Designing a minibinder against a DUF6950 family protein

The target is a DUF6950 family protein from Euryhalocaulis caribicus, possibly just one domain of it.

Target sequence: MKRREDWEQRLHAWHRETLNVPHDWGRNNCAFRAAGAIKAMTGEDLAKGFRVKVRSKKGFTKLMRDEGWDTLEDIADAFLTRTERPLRGDLVMLEGPNGDFFGIKVGKTAVGPTQRGLEHVSMLQMKAAWRVGENA

The site runs from M64 to R85, through helices and loops. It is rich in acids, including E67, D70, D74, D77 and E84, with arginines at 65, 82 and 85. The binder has 63 residues and meets the site mainly through its second helix.

Starting binder: MSNLTPEIDAESALLKRLRAEVAKDPSEENLAKLREARERNTELRREQIRLRKEDRKAEDAAQ

The two are predicted to dock like this:
Amino acid sequence: MKRREDWEQRLHAWHRETLNVPHDWGRNNCAFRAAGAIKAMTGEDLAKGFRVKVRSKKGFTKLMRDEGWDTLEDIADAFLTRTERPLRGDLVMLEGPNGDFFGIKVGKTAVGPTQRGLEHVSMLQMKAAWRVGENA
Amino acid sequence: MSNLTPEIDAESALLKRLRAEVAKDPSEENLAKLREARERNTELRREQIRLRKEDRKAEDAAQ
């Protein structure tokens, strides 16, 4: 997949549009939210085939088991290549008080879900990163 | 047989060393070695996922 020429503008629009979308295991969980950001930047929805299968936390847990994914990192590894030097727009995994979660690097921070909603989180919390787009 | 963790750890350690070599000397040879190591690391991680998926499918068929 390739980033769109206006991927920064589309990522910022996606960020604004999702600030008010509550967490929902069927529609707006951490993995589906990350897939939405990637779709905004590239036009490709990596979660397209999975959104119809997931309506609950149990449904998401079953999906992960059936796909061979033990961790959120396994999901990213299935679709993306790791990078040791993430750039703006790359997918990152961050440590939080309630466990690991995905964010999108935007600078010295990444944007990702917290208990208070979608927030900027320090990149110092990063434990893994994946390249989004062949042309990034 | 569905555990590739030792192989993944070994390739990840190699990847770390090659990244250090590219930082010192960004030659075409070192860049190619790094690219190849990244590709192998990705393939190993995906193979681990595929093996788990097949194991779980076989478990479900046996029930």
């Amino acid at each position: 997949m390739k980033r769109r020429e206006d991927w920064e503008q589309r990522l910022h629009a996606w960020h604004r549009e999702t600030l008010n979308v509550p967490h929902d295991w069927g529609r707006n969980n951490c993995a589906f939210r990350a897939a939405g950001a990637i779709k905004a930047m590239t036009g490709e929805d990596l979660a397209k085939g999975f959104r119809v299968k997931v309506r609950s936390k149990k449904g998401f847990t079953k999906l992960m088991r059936d796909e061979g994914w033990d961790t959120l990192e396994d999901i990213a590894d299935a679709f993306l290549t790791r990078t040791e030097r993430p750039l703006r727009g790359d997918l990152v995994m961050l440590e939080g008080p309630n466990g690991d979660f995905f964010g999108i690097k935007v600078g010295k921070t990444a944007v990702g879900p917290t208990q208070r909603g979608l927030e900027h989180v320090s990149m110092l919390q990063m434990k893994a990163a994946w390249r989004v787009g062949e042309n990034a | 047989m569905s555990n590739l963790t030792p192989e993944i750890d070994a390739e990840s350690a190699l990847l770390k060393r090659l990244r250090a070599e590219v930082a010192k000397d960004p030659s075409e040879e070192n860049l190619a070695k790094l690219r190849e190591a990244r590709e192998r690391n990705t393939e190993l991680r995906r193979e681990q996922i595929r093996l788990r998926k097949e194991d779980r499918k076989a478990e479900d068929a046996a029930q």

Nothing here is measured: the structures are computed, and every binding outcome is a prediction. Each step makes several swaps in the incumbent, the best design so far, and is compared with it. Residues numbered above 63 are the target's, and the rest are the binder's unless stated.

What does L31->W/R38->A/K53->R do to the starting design? Result: predicted binding is improved, and all three swaps carry forward. W31 lies against the target's R85, which leucine did not steadily reach; an aromatic ring is a good partner for arginine's flat end. R53 keeps the salt bridge to E67, and position 38 stays marginal. On the same helix, L34 now meets E84, while T42 touches T81 and hydrogen-bonds to the backbone of R82. No single swap can take the credit.

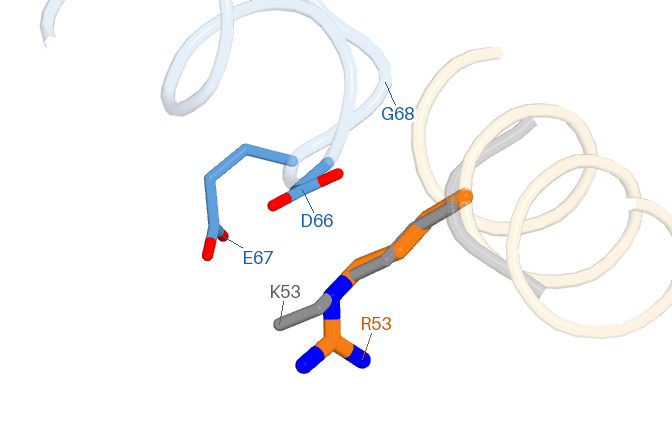
K53->R beside target D66, E67 and G68, with the old side chain gray, the new one orange and the target's residues blue. The close-ups each come from a single predicted structure, whose polar contacts are dashed; a bond that most other predictions lack is treated as absent in the text.

How does R19->L/W31->D/E59->D compare? Result: predicted binding is unchanged, so the incumbent stays. On the first helix, L19 trades a salt bridge with the target's E84 for packing against E84 and R85. D31 pairs with R85 by charge, while the shorter D59 no longer reaches R65. Gains and losses may cancel.

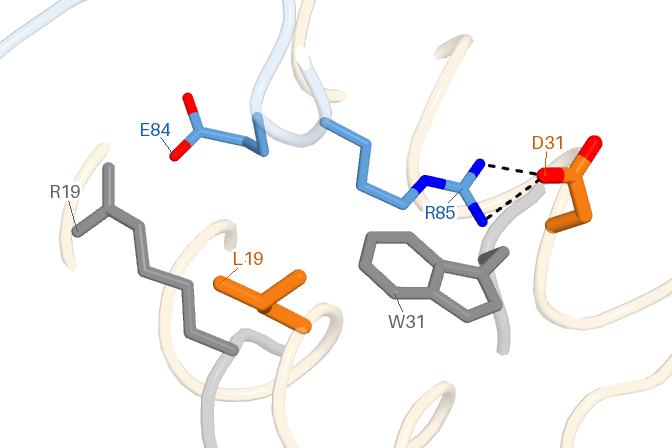
R19->L and W31->D with target E84 and R85.

What about I49->A/R53->A/R56->E? Result: predicted binding is greatly reduced, and the model cannot place the binder reliably. I49 had covered the target's G68, W69 and D74, while R53 and R56 paired with E67 and D70. Losing that bulk and both positive charges, while bringing an acid toward D70, plausibly undoes this end of the interface.

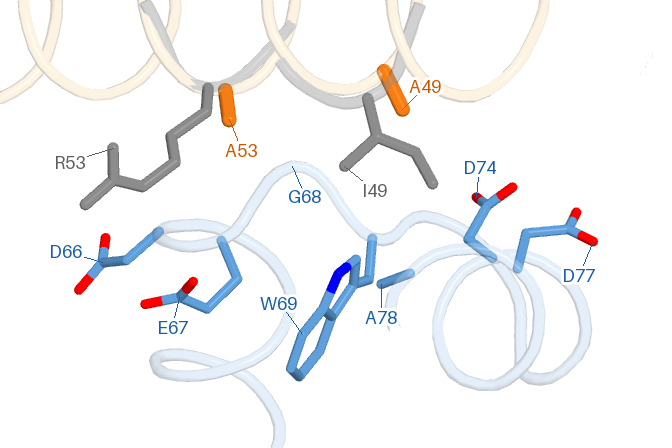
I49->A and R53->A, laid onto the earlier pose, near target E67, W69 and D74.

Where does R19->Y/E39->T lead? Result: the pair is expected to hurt badly. Y19 gives up the E84 salt bridge but packs along the target's T83 to R85, hydrogen-bonding to T83 and the E84 backbone. Meanwhile T39 leaves T81, W31 leaves R85, and T42 loses its backbone bond. The tyrosine may gain its contacts at the second helix's expense.

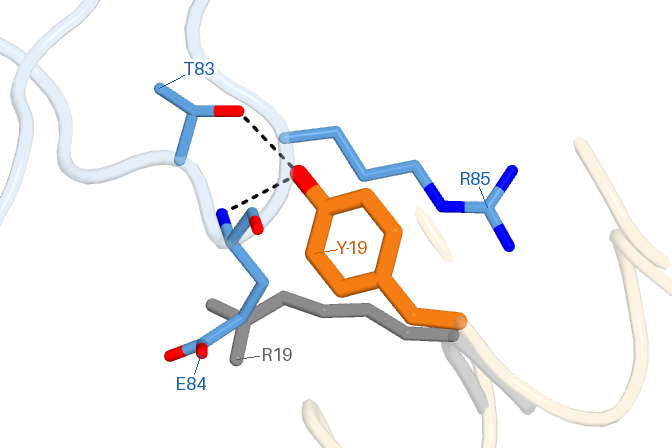
R19->Y with target T83, E84 and R85, the old binder laid onto the new pose.

What follows from W31->I/E39->Q/R53->E? Result: predicted binding falls sharply, with no dependable bound arrangement. The ring against the target's R85 is gone, and the residue touching T81 loses its charge. The likeliest culprit is E53, which would face E67 with a like charge where a salt bridge used to be.

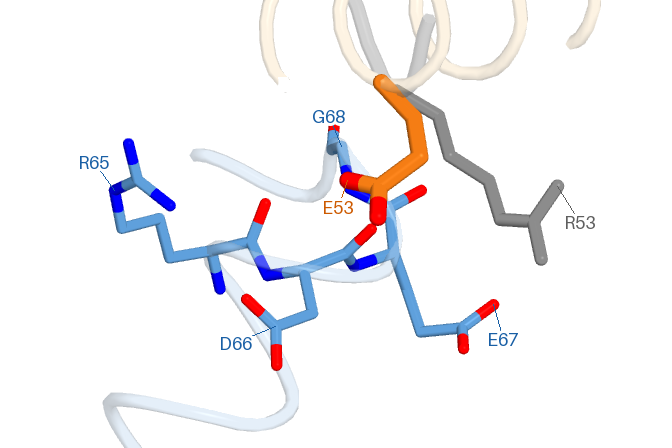
R53->E, laid onto the earlier pose, near target R65 to G68.

How does R19->A/T42->N/R53->A fare? Result: predicted binding is reduced. All three positions still touch their partners, the target's E84, T81 and E67. But the alanines cannot form salt bridges, and N42 lacks threonine's hydrogen bond to the R82 backbone. Touch alone seems a poor substitute for these polar links.

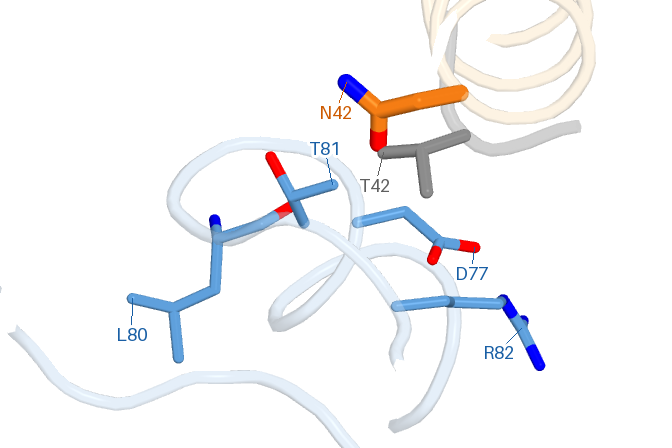
T42->N with target D77, L80, T81 and R82.

What happens with L15->E/N41->Q/R45->Q? Result: a large loss in predicted binding, and the binder's placement becomes uncertain. L15 and N41 only grazed the target, whereas R45 lay against D77 and R82. Glutamine removes a like charge beside R82, but also a positive charge near D77, and E15 brings an acid toward E84. Either of those last two could contribute.

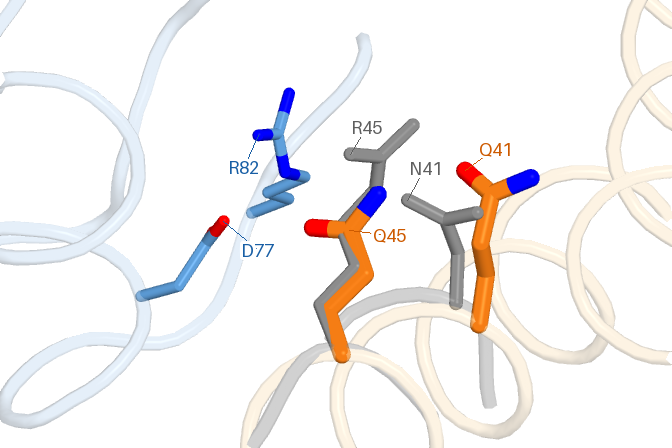
R45->Q and N41->Q, laid onto the earlier pose, with target D77 and R82.

And T42->N/R56->V/E59->D? Result: these swaps are expected to hurt a great deal. V56 still touches the target's R65, but cannot replace arginine's hydrogen bond to that backbone or its salt bridge to D70. N42 again lacks the R82 backbone bond, and D59 only brushes R65. Since D59 appeared in an unchanged design, suspicion falls on the other two.

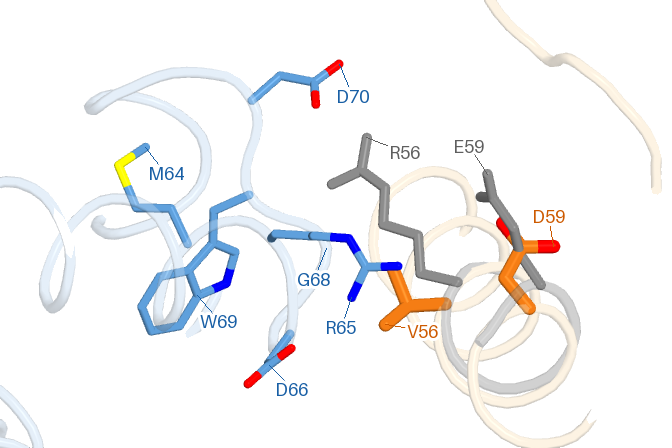
R56->V and E59->D near target R65, D66 and D70.

What should we expect of A38->Y/T42->A/D60->R? Result: predicted binding is much reduced. Y38 packs along the target's R82 to E84 and hydrogen-bonds to E84. R60 exchanges a salt bridge with R65 for one with D66, relieving a like-charge pairing. These attractive contacts do not explain the outcome. A possible cause is that A42 has no hydroxyl to offer the R82 backbone.

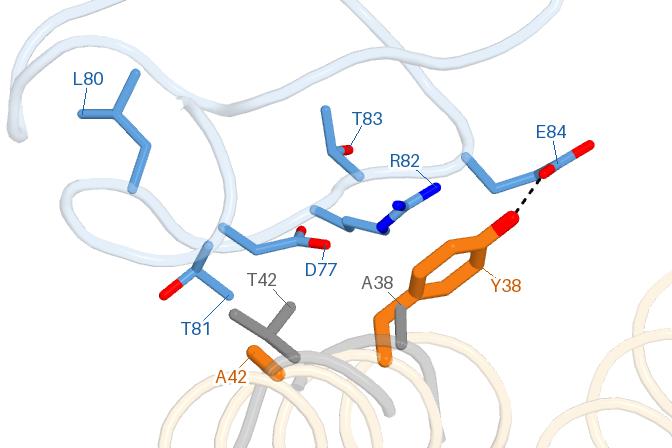
A38->Y and T42->A near target T81 to E84.

What comes of T42->W/I49->M/R52->N? Result: predicted binding drops steeply, and no trustworthy complex emerges. R52 had bridged the target's D70 and D74 and hydrogen-bonded to the G68 backbone, work that a short, neutral asparagine is unlikely to do. Tryptophan may also crowd T81, and flexible methionine may fit W69 less snugly than isoleucine.

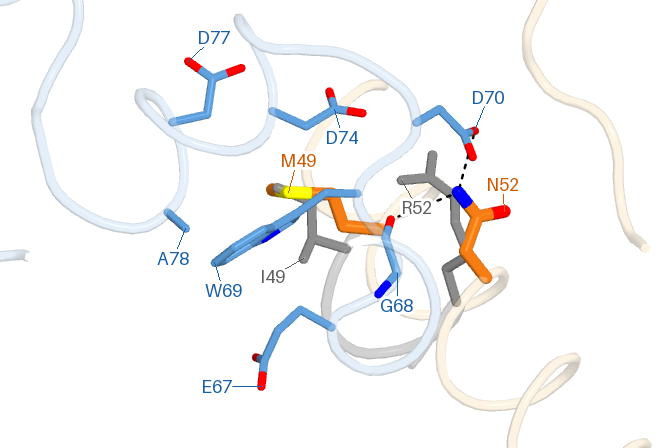
T42->W's companion swaps, I49->M and R52->N, near target G68, W69, D70 and D74.

How about E39->L/D60->E? Result: predicted binding is essentially unchanged, and the incumbent remains. L39 keeps only a faint contact with the target's T81. E60 loses the R65 salt bridge and still sits near the like-charged D66. Neither original contact appears essential.

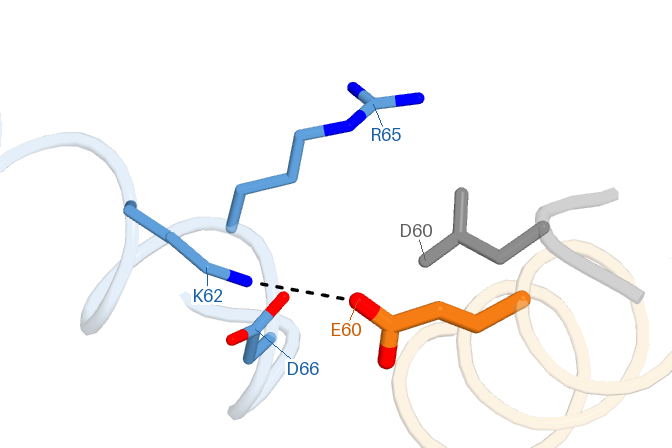
D60->E with the target's K62, R65 and D66.

What is the effect of L15->E/R19->L/E28->I? Result: the combination is expected to hurt. E15 presses against the target's E84, acid beside acid, just as L19 removes the positive partner there. I28 loses a faint contact with R85. L19 was tolerated in different company, so the added repulsion is a reasonable suspect.

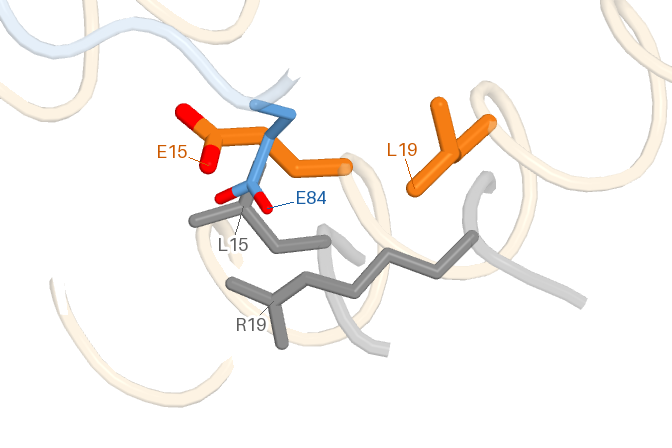
R19->L and L15->E around target E84.

Where do we stand after L34->N/R46->N/R56->T? Result: predicted binding is far weaker, with no convincing placement. L34 had rested on the target's E84. R46 hydrogen-bonded to the backbone at D77 and L80, and R56 held R65 and D70. The short replacements probably cannot span those distances, loosening the helix at widely separated points.

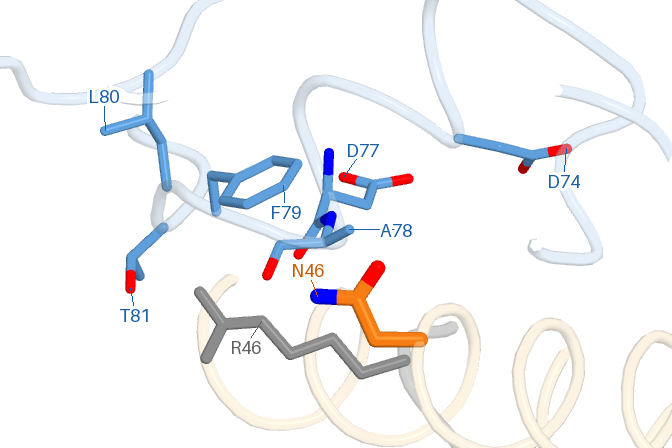
R46->N, laid onto the earlier pose, near target D77, A78 and L80.

What does R50->E/R53->K bring? Result: predicted binding is improved, and this becomes the incumbent. K53 restores the original lysine, keeping both the packing and the salt bridge with the target's E67. Position 50 has no steady target contact before or after. The contacts do not explain the gain, though they show that either basic residue can pair with E67.

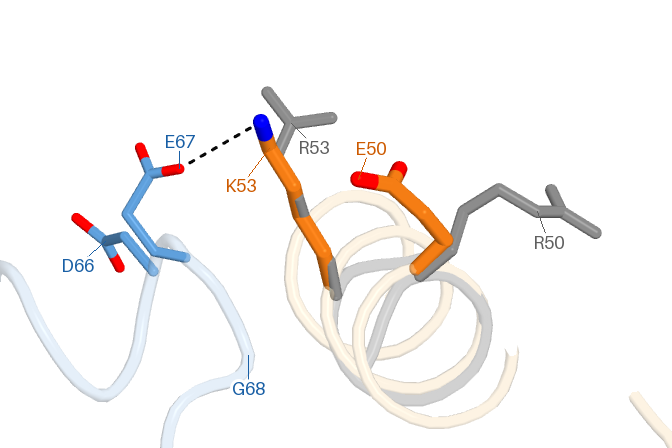
R53->K and R50->E near target D66, E67 and G68.

What do you make of E11->S/R35->E/E39->R? Result: these swaps are expected to help, and all are kept. R35 had no steady contact, but E35 packs against the target's T83 and E84, hydrogen-bonding to T83 and to the backbone of E84 and R85. A carboxylate is well suited to accepting bonds from backbone NH groups. E28 now pairs with R85, and W31 also touches E84. R39 keeps the T81 contact and S11 stays off the interface, so E35 is the likely, though unproven, source of the gain.

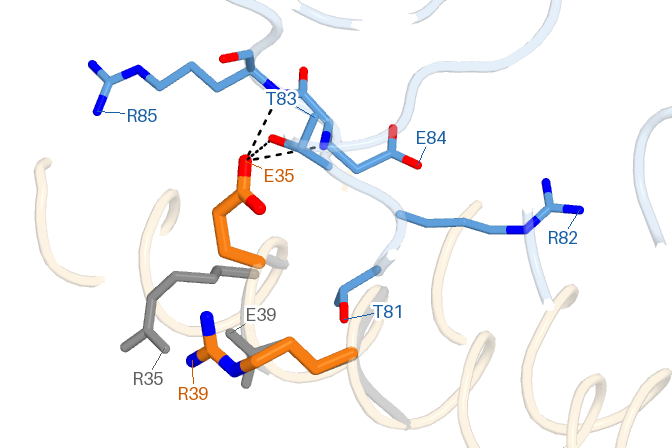
R35->E and E39->R along target T81 to R85.

How does E35->I/N41->D/K53->Q turn out? Result: predicted binding is greatly reduced. I35 cannot make those hydrogen bonds and loses contact, and the salt bridge from E28 to the target's R85 goes too. Q53 holds E67 with a hydrogen bond in place of a charge pair. D41 gains a salt bridge to R82, apparently too little to compensate.

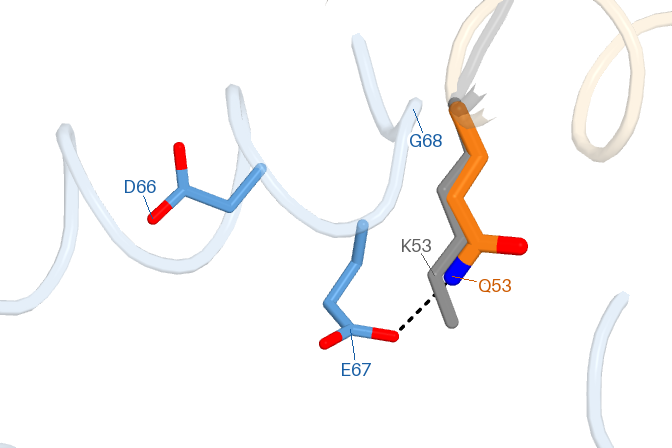
K53->Q with target D66, E67 and G68.

What changes with E28->D/E35->R/E59->I? Result: a heavy fall in predicted binding. Back at position 35, arginine again finds no steady contact, fitting the idea that this loop needs a hydrogen-bond acceptor. The shorter D28 misses the target's R85, I59 cannot pair with R65, and A38 and R39 lose their packing on R82 and T81.

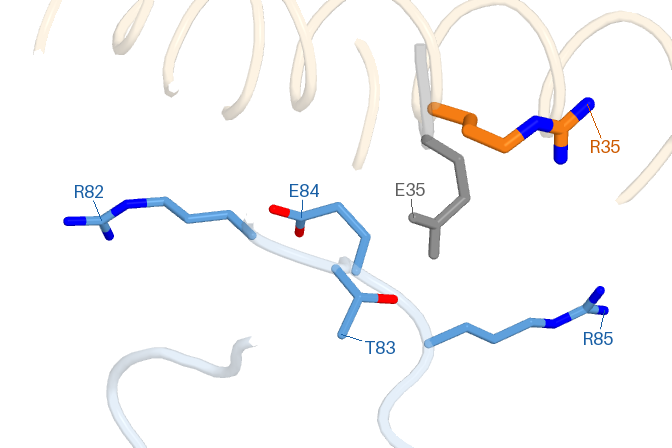
E35->R near target R82 to R85.

And what of L15->M/E35->K/R56->F? Result: the swaps are expected to hurt severely, and the binder has no reliable position. L15 was only marginal, but lysine cannot accept the loop's hydrogen bonds as E35 did, and phenylalanine cannot pair with the target's D70. Polar anchors toward both ends of the interface are removed together.

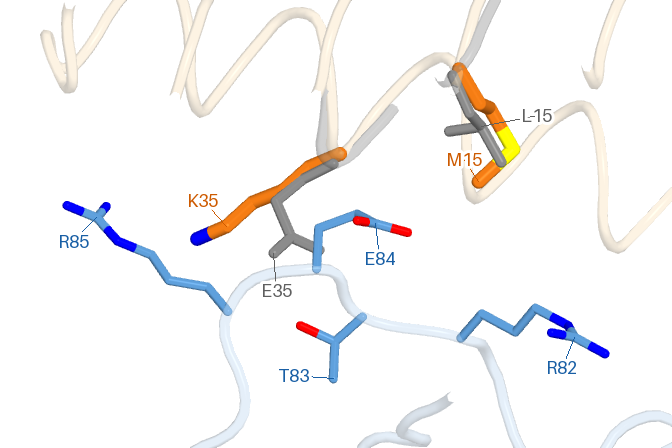
E35->K and L15->M, laid onto the earlier pose, near target R82 to R85.

The best design overall carries E11->S/L31->W/R35->E/R38->A/E39->R/R50->E, with position 53 back at lysine. Its predicted binding is greatly improved over the start, and its interface is modelled with confidence.

Final binder: MSNLTPEIDASSALLKRLRAEVAKDPSEENWAKLEEAARRNTELRREQIELRKEDRKAEDAAQ

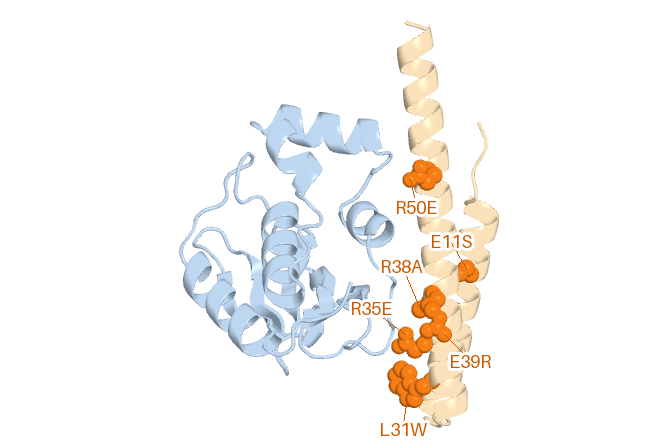
The final complex, target pale blue and binder pale orange, with side chains that differ from the start as orange spheres.

What, then, does this target want? With the caution that every swap came in company, the predictions favor long, positive side chains along its acidic stretch: R52 for D70 and D74, lysine or arginine at 53 for E67, and R56 for D70 and the R65 backbone. R45 and R46 serve the region around D77, and hydrophobic I49 sits against W69.

Along the target's T81 to R85 loop, they favor a small hydroxyl side chain, threonine, at 42 and glutamate at 35, both bonding to backbone. Around them, L34 and W31 provide packing, R19 pairs with E84, and E28 pairs with R85. Positions 19, 31, 39, 59 and 60 tolerate some substitutions.

The predictions argue against removing the positive charges at 52, 53 and 56, putting an acid at 15 beside E84, or replacing T42 or E35. They also warn against judging a swap by its new contacts alone, since the tyrosines at 19 and 38 add contacts in designs whose predicted binding is much reduced.